The surface at stake is a patch of beta strands and neighbouring loops on an Ig-like domain of mouse mucosal addressin cell adhesion molecule 1 (MAdCAM-1). The binder is a helical miniprotein of 92 residues.

Target sequence: QSFQVNPPESEVAVAMGTSLQITCSMSCDEGVARVHWRGLDTSLGSVQTLPGSSILSVRGMLSDTGTPVCVGSCGSRSFQHSVKILVY

Starting binder: SLKKKMRKAKKLLRNYARAARVILRKNSSLKELRRFARSMKRLIKRLYKKLRKHRKFRRIYKRGMRKIRRARKNPRKVIRRYARLFRRLAAL

A model of the two together, with the target as the first chain:
Amino acid sequence: QSFQVNPPESEVAVAMGTSLQITCSMSCDEGVARVHWRGLDTSLGSVQTLPGSSILSVRGMLSDTGTPVCVGSCGSRSFQHSVKILVY
Amino acid sequence: SLKKKMRKAKKLLRNYARAARVILRKNSSLKELRRFARSMKRLIKRLYKKLRKHRKFRRIYKRGMRKIRRARKNPRKVIRRYARLFRRLAAL
Repeated sequence: QSFQVNPPESEVAVAMGTSLQITCSMSCDEGVARVHWRGLDTSLGSVQTLPGSSILSVRGMLSDTGTPVCVGSCGSRSFQHSVKILVY
Repeated sequence: SLKKKMRKAKKLLRNYARAARVILRKNSSLKELRRFARSMKRLIKRLYKKLRKHRKFRRIYKRGMRKIRRARKNPRKVIRRYARLFRRLAAL
């Protein structure tokens, strides 16, 4: 089982009008891991869900400043990674 | 009110000082560094227009801007000096 975030930093700075993707993925011996982003609203960015991964696309708007959390689960195990997004 | 303007300013200043740390630690391009420095300059000048009557803010701002002018050819040094100014103002 592995839980990976790319880029792995817990803080990122995004210039207004530019975009950034943060990919969260997890492998699971028991099948396909459930991976999702928490702490979002419609203005933070968009999420694309794939088998065993979830991609957060940050659009570089002032309303995108926040701290979303990626959660991955496999069976009874759960992992989290928070990212503080600083839009300037 | 002046107190509310100061509170909002301190939040923005802290945010930008933190962003400066991120920008300076990564291998940022010269273009990115210059963009960030311009954004810091734009912010602090806008805040000063709203807060110029605050004596401590004005004094710290003027001293900080003088030091920033002396560093103007080095984008990383400029960003570091803005960040220090922002932190000092946010601590008022």

On the target, the strands contribute E11, V12, A13, A15, K84, L86, V87 and Y88, and the loops add M16 and S63. Every structure and binding effect described here is computed, and none is measured. Each variant is made from, and compared with, the best design so far, called the incumbent. The first incumbent is the starting binder, which the model cannot place reliably on the target.

Problem: What happens with the binder mutations R18->M in helix 1 and S39->A in helix 2?

Solution: Predicted binding is about the same. Both mutations trade a polar side chain for a nonpolar one, but the binder has no dependable placement before or after, so there are no contacts to compare. Neither is kept.

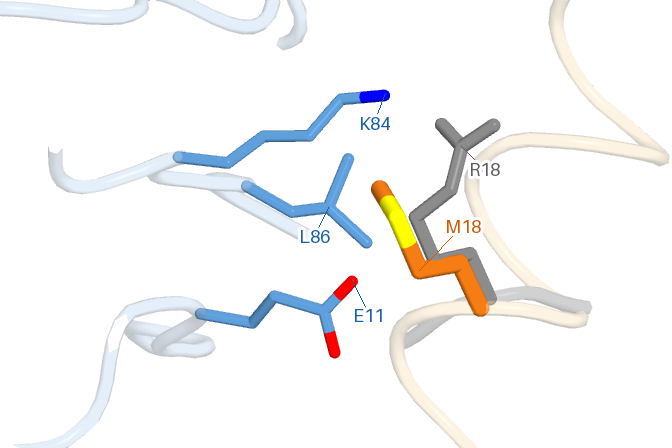
R18->M near target E11, K84 and L86, with the old side chain gray, the new one orange and the target's residues blue. The close-ups each come from a single predicted structure, whose polar contacts are dashed; the description keeps to bonds found in a majority of the models.

Problem: How does A19->S in helix 1 fare?

Solution: The variant is a poorer predicted binder and is dropped. Serine adds a hydroxyl to a small nonpolar side chain, but with both placements uncertain, contacts cannot explain the decline.

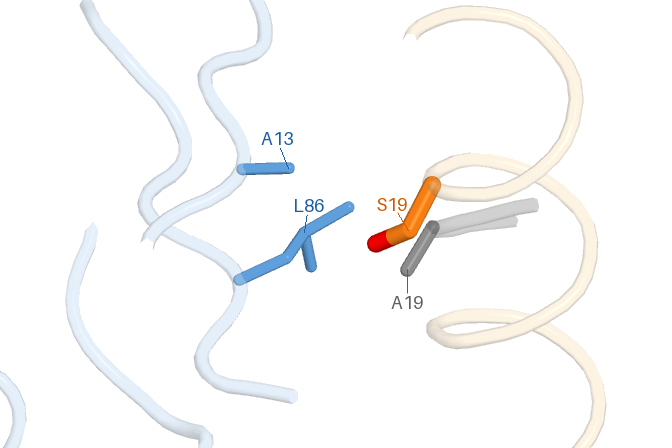
A19->S with target A13 and L86.

Problem: What do F36->L and L43->Q, both in helix 2, do together?

Solution: The variant is far more likely to bind, by the model, and becomes the incumbent. The binder now settles into a defined position, with its L36 against the ring of target Y88, while its Q43 makes no consistent contact. A smaller residue at 36 may make room for that ring, though the effects of the two mutations cannot be separated.

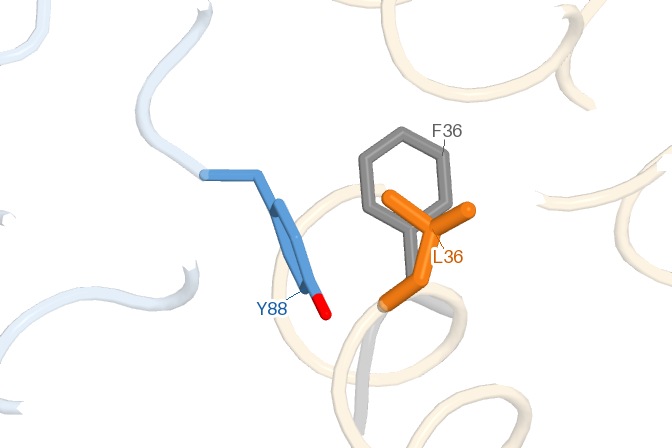
F36->L beside target Y88.

Problem: What follows from L36->A at the same helix 2 site?

Solution: The modelled interaction gets stronger, and this variant, carrying A36 and Q43, takes over. Alanine still meets target Y88. Binder R35 leaves target A15, but helix 1 engages: its L12 reaches target S63, its A19 meets Y88, and its R25 forms a salt bridge with E11. The short side chain plausibly lets both helices close around the tyrosine.

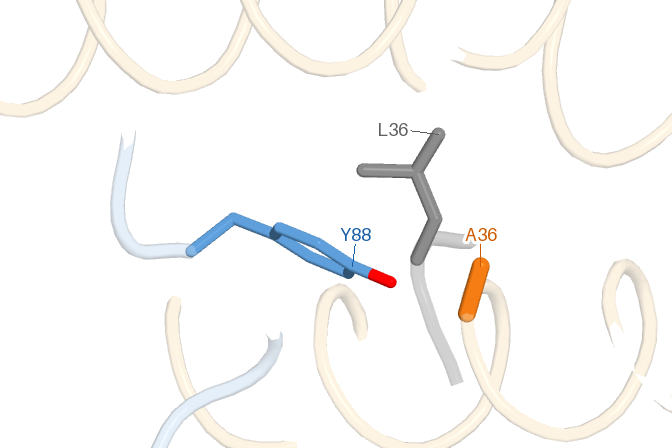
L36->A beside target Y88.

Problem: What is the effect of S39->T in helix 2?

Solution: The modelled interaction is essentially unchanged, so serine stays. Binder S39 lies against target Y88 and hydrogen-bonds to its backbone. Threonine, with an extra methyl group, loses that bond but touches target A15 as well as Y88, perhaps an even exchange.

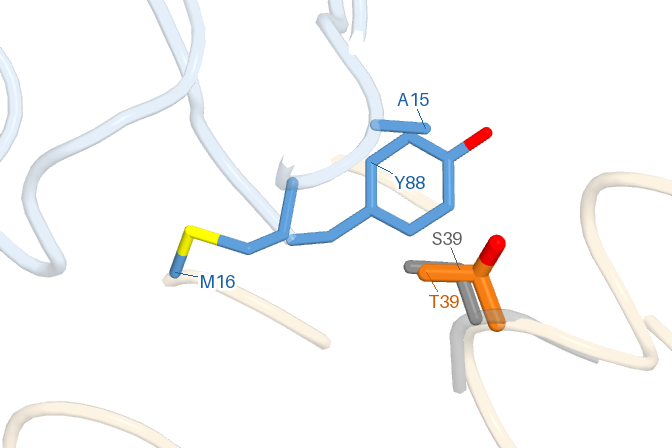
S39->T with target A15, M16 and Y88.

Problem: How does the design respond to A19->Y in helix 1?

Solution: It becomes far less likely to bind, by the model, and alanine is retained. Binder A19 rests directly against target Y88, whereas the tyrosine variant cannot be placed with confidence. A space that fits a methyl group probably cannot hold an aromatic ring.

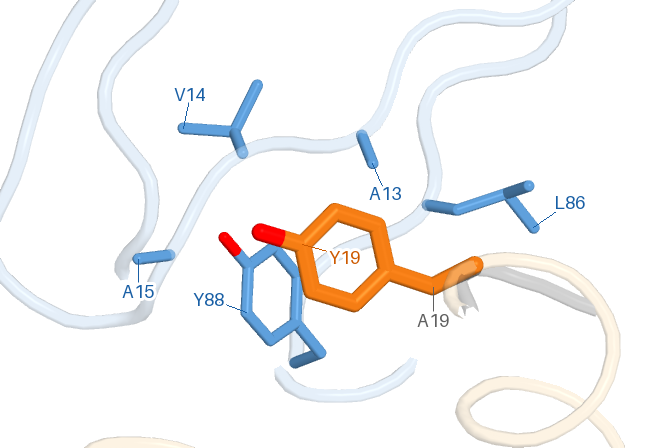
A19->Y, laid onto the earlier design's pose, with target A13, V14, A15, L86 and Y88.

Problem: What comes of N15->I and Y16->F in helix 1, A36->L in helix 2 and R80->Y in helix 4?

Solution: The result is a poorer predicted binder, and the incumbent stands. Binder position 15 goes from grazing target S63 and L86 to grazing L86 and V87. Positions 16 and 36 stay on Y88, and position 80 has no lasting contact either way. Binder R35 regains target A15, but L12 loses S63, R25 loses E11 and M40 loses Y88. This partly reverses the shift seen with L36->A, making leucine a reasonable suspect.

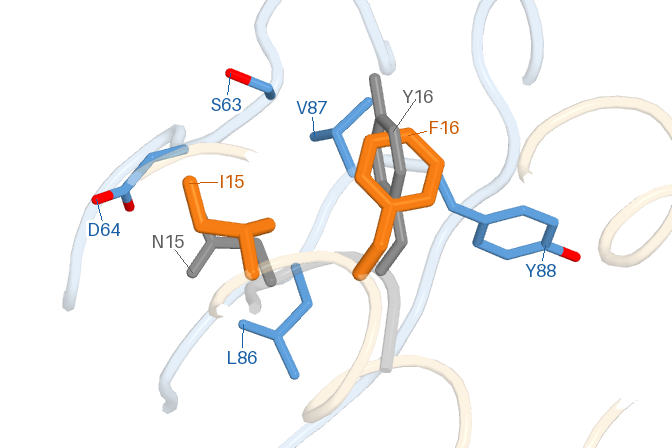
N15->I and Y16->F with target S63, D64, L86, V87 and Y88.

Problem: What does V22->S do in helix 1?

Solution: The modelled interaction gets weaker, so valine remains. Binder V22 covers the target strand at E11, V12 and A13, which serine only brushes. This stretch appears to need a side chain with some nonpolar bulk.

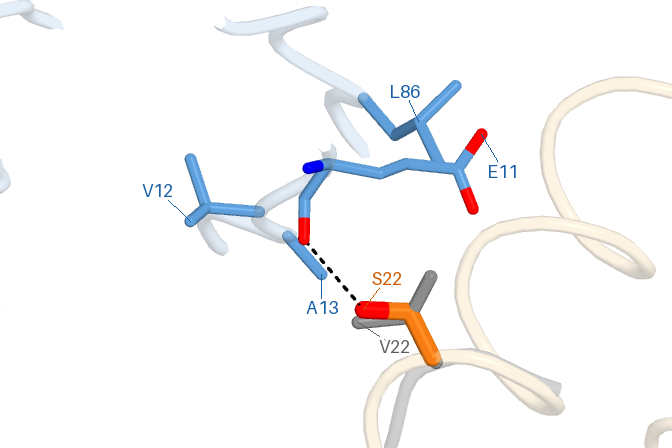
V22->S with target E11, V12, A13 and L86.

Problem: How do N15->H in helix 1 and Q43->L in helix 2 perform?

Solution: By the model, the variant is less likely to bind, and it is set aside. Histidine makes fuller contact than asparagine, lying against target T65 and L86 and hydrogen-bonding to the V87 backbone. However, the incumbent's Q43 now touches target Y88 and hydrogen-bonds to its backbone, and leucine does neither. Binder L12 and M40 also lose target S63 and Y88, respectively. These losses seem to outweigh the local gain.

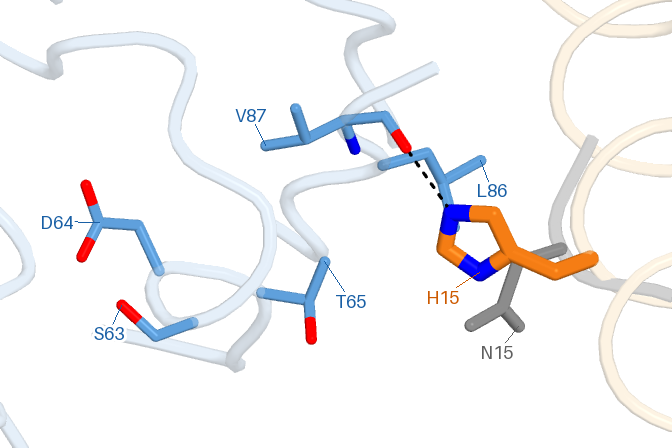
N15->H with target S63, D64, T65, L86 and V87.

Problem: What happens when helix 1 takes A19->S, V22->A, I23->N and R25->E?

Solution: The variant is a far poorer predicted binder and is discarded. In the incumbent, A19, V22 and I23 form a nonpolar face over target E11 to A13 and Y88, while R25 pairs with E11. The variant has no reliable placement. A more polar face and a negative charge near E11 could both contribute.

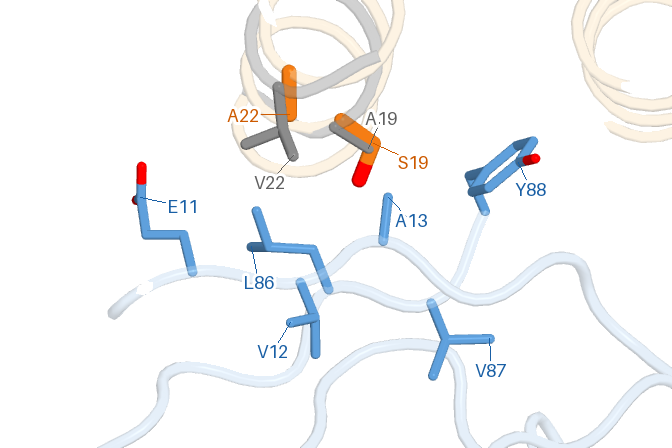
A19->S and V22->A, laid onto the earlier design's pose, with target E11, V12, A13, L86, V87 and Y88.

Problem: What about L12->Y and N15->L in helix 1, with A36->M and S39->F in helix 2?

Solution: The modelled interaction gets much weaker, and none is carried forward. Binder positions 12 and 15 lose touch with the target. M36 and F39 both reach target Y88, but phenylalanine cannot make serine's hydrogen bond, and binder Y16, I23 and M40 all lose Y88. The larger helix 2 side chains may hold the ring away from its other partners.

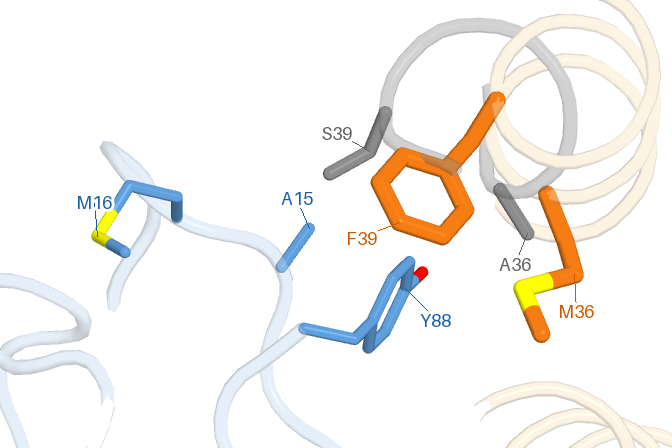
S39->F and A36->M with target A15, M16 and Y88.

Problem: How do Y16->F in helix 1 and R52->K in a loop affect the design?

Solution: It is about as likely to bind as before, by the model, and the incumbent stays. Phenylalanine meets target Y88 as tyrosine does, suggesting that the hydroxyl is dispensable. Binder position 52 keeps its positive charge and still has no stable contact. Binder L12 loses target S63 at no evident net cost.

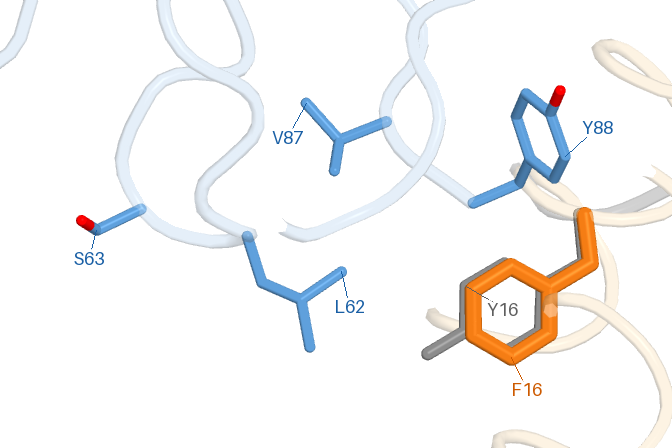
Y16->F with target L62, S63, V87 and Y88.

Problem: What results from L12->Q, N15->I and Y16->F in helix 1, plus R35->E in helix 2?

Solution: This is a better predicted binder, and all four mutations enter the incumbent. Binder I15 sits against target L86, a hydrophobic pairing where asparagine only skims the surface. F16 keeps target Y88, Q12 gives up S63, and position 35 has no persistent contact before or after. The L86 contact is a plausible source of the gain, but no variant isolates it, and I15 and F16 also appear in an earlier, rejected combination.

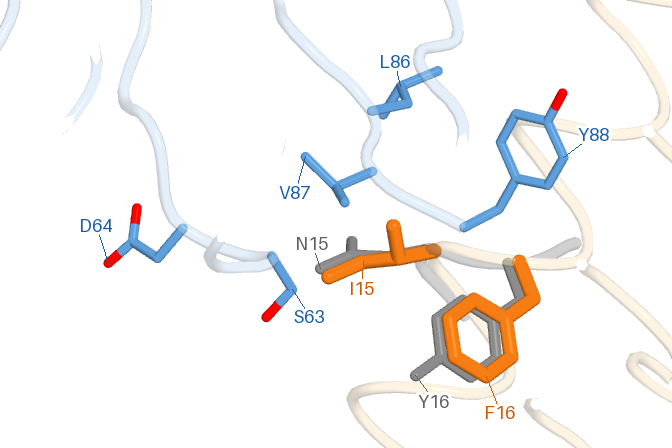
N15->I and Y16->F near target S63, D64, L86, V87 and Y88.

Problem: What do A36->F and Q43->L do in helix 2?

Solution: The variant is much less likely to bind, by the model, so A36 and Q43 remain. With these starting residues restored, F36 still touches target Y88, but L43 loses glutamine's contact with it. Binder I15 shifts from target L86 to Y88, I23 leaves A13, and S39 loses its hydrogen bond. The pattern suggests a displaced interface, possibly from crowding at 36.

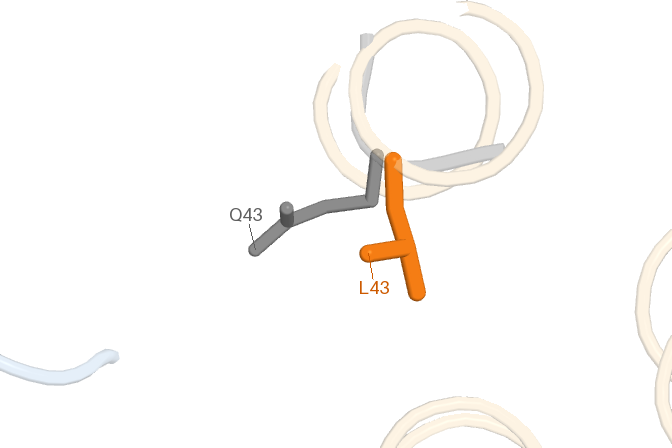
Q43->L, with the old binder laid onto the new pose and no target residue close enough to be drawn.

Problem: How does the pairing of R25->H in helix 1 and Q43->Y in helix 2 turn out?

Solution: The modelled interaction gets far weaker, and both are rejected. Histidine, shorter than arginine and mostly neutral, loses the salt bridge to target E11. Tyrosine fails to take over glutamine's contact with Y88. Binder I15 also leaves target L86, and the S39 hydrogen bond disappears. Either mutation, or both, could be responsible.

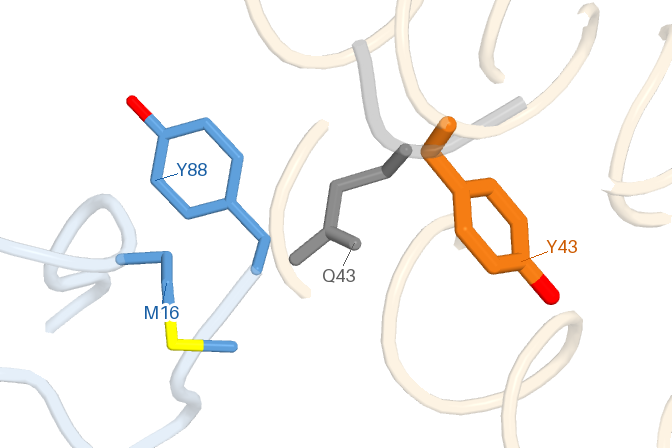
Q43->Y with target M16 and Y88.

Problem: What does A36->L in helix 2 do alone?

Solution: It gives a poorer predicted binder, so alanine stays. Leucine keeps the contact with target Y88, but binder M40 and Q43 lose theirs, and I15 comes off target L86. The model thus prefers alanine to leucine in two backgrounds, probably because extra bulk here keeps other residues from reaching the target.

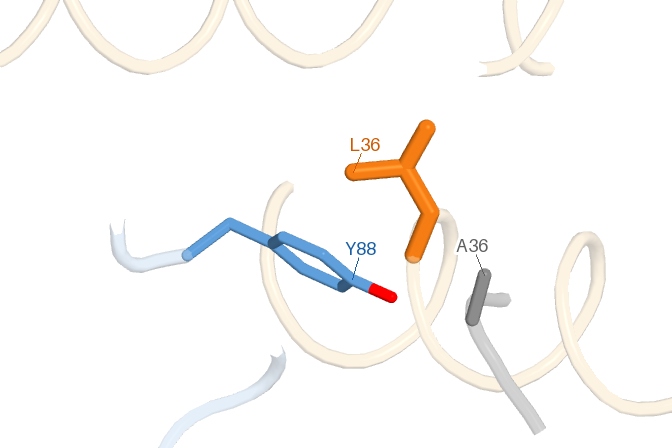
A36->L beside target Y88.

Problem: What is the outcome of V22->I in helix 1 with S39->T in helix 2?

Solution: Predicted binding stays about level, and the incumbent is unchanged. Isoleucine keeps valine's contact with target E11 but not A13. Threonine again exchanges the hydrogen bond to the Y88 backbone for contact with target A15. Together, these conservative changes seem tolerated.

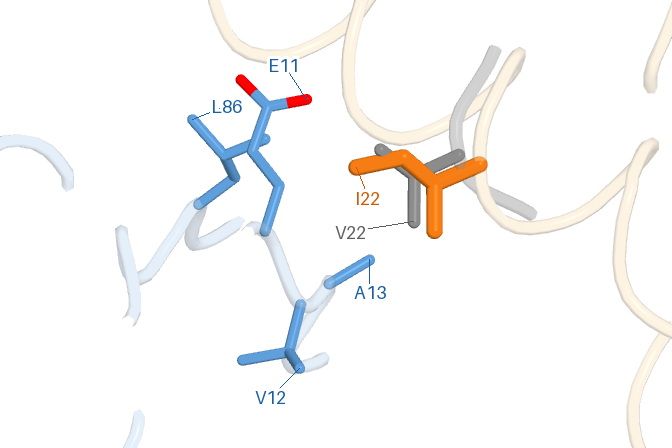
V22->I with target E11, V12, A13 and L86.

The best design overall carries L12->Q, N15->I, Y16->F, R35->E, F36->A and L43->Q. It is a far better predicted binder than the start, with a confidently modelled interface.

Final binder: SLKKKMRKAKKQLRIFARAARVILRKNSSLKELREAARSMKRQIKRLYKKLRKHRKFRRIYKRGMRKIRRARKNPRKVIRRYARLFRRLAAL

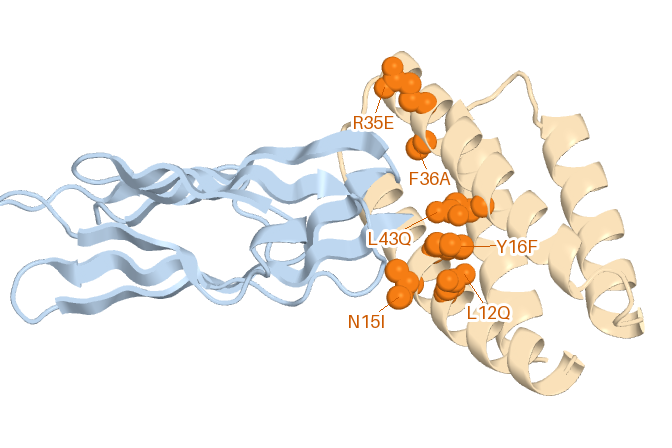
The whole final complex, with the target pale blue, the binder pale orange and the side chains that differ from the start as orange spheres.

The predictions favor a binder that encloses target Y88 between two helices, using F16, A19 and I23 from helix 1 and A36, S39, M40 and Q43 from helix 2. Alanine does best at 19 and 36, and either phenylalanine or tyrosine serves at 16. Position 39 suits serine, which hydrogen-bonds to the Y88 backbone, or the similarly small threonine. Glutamine is favored at 43, although it is only ever changed alongside other residues.

Along the target's strands, the model favors a medium-sized hydrophobic residue at binder position 22, over E11 and A13, and the best design also sets I15 against target L86. Binder R18 and R25 form salt bridges with target E11, though R18, which also touches L86, lies near the like charge of target K84. The predictions argue against bulk at 19 or 36 and serine at 19 or 22. Less directly, combined mutations warn against an aromatic residue at 39, leucine or tyrosine at 43, and removing the positive charge at 25.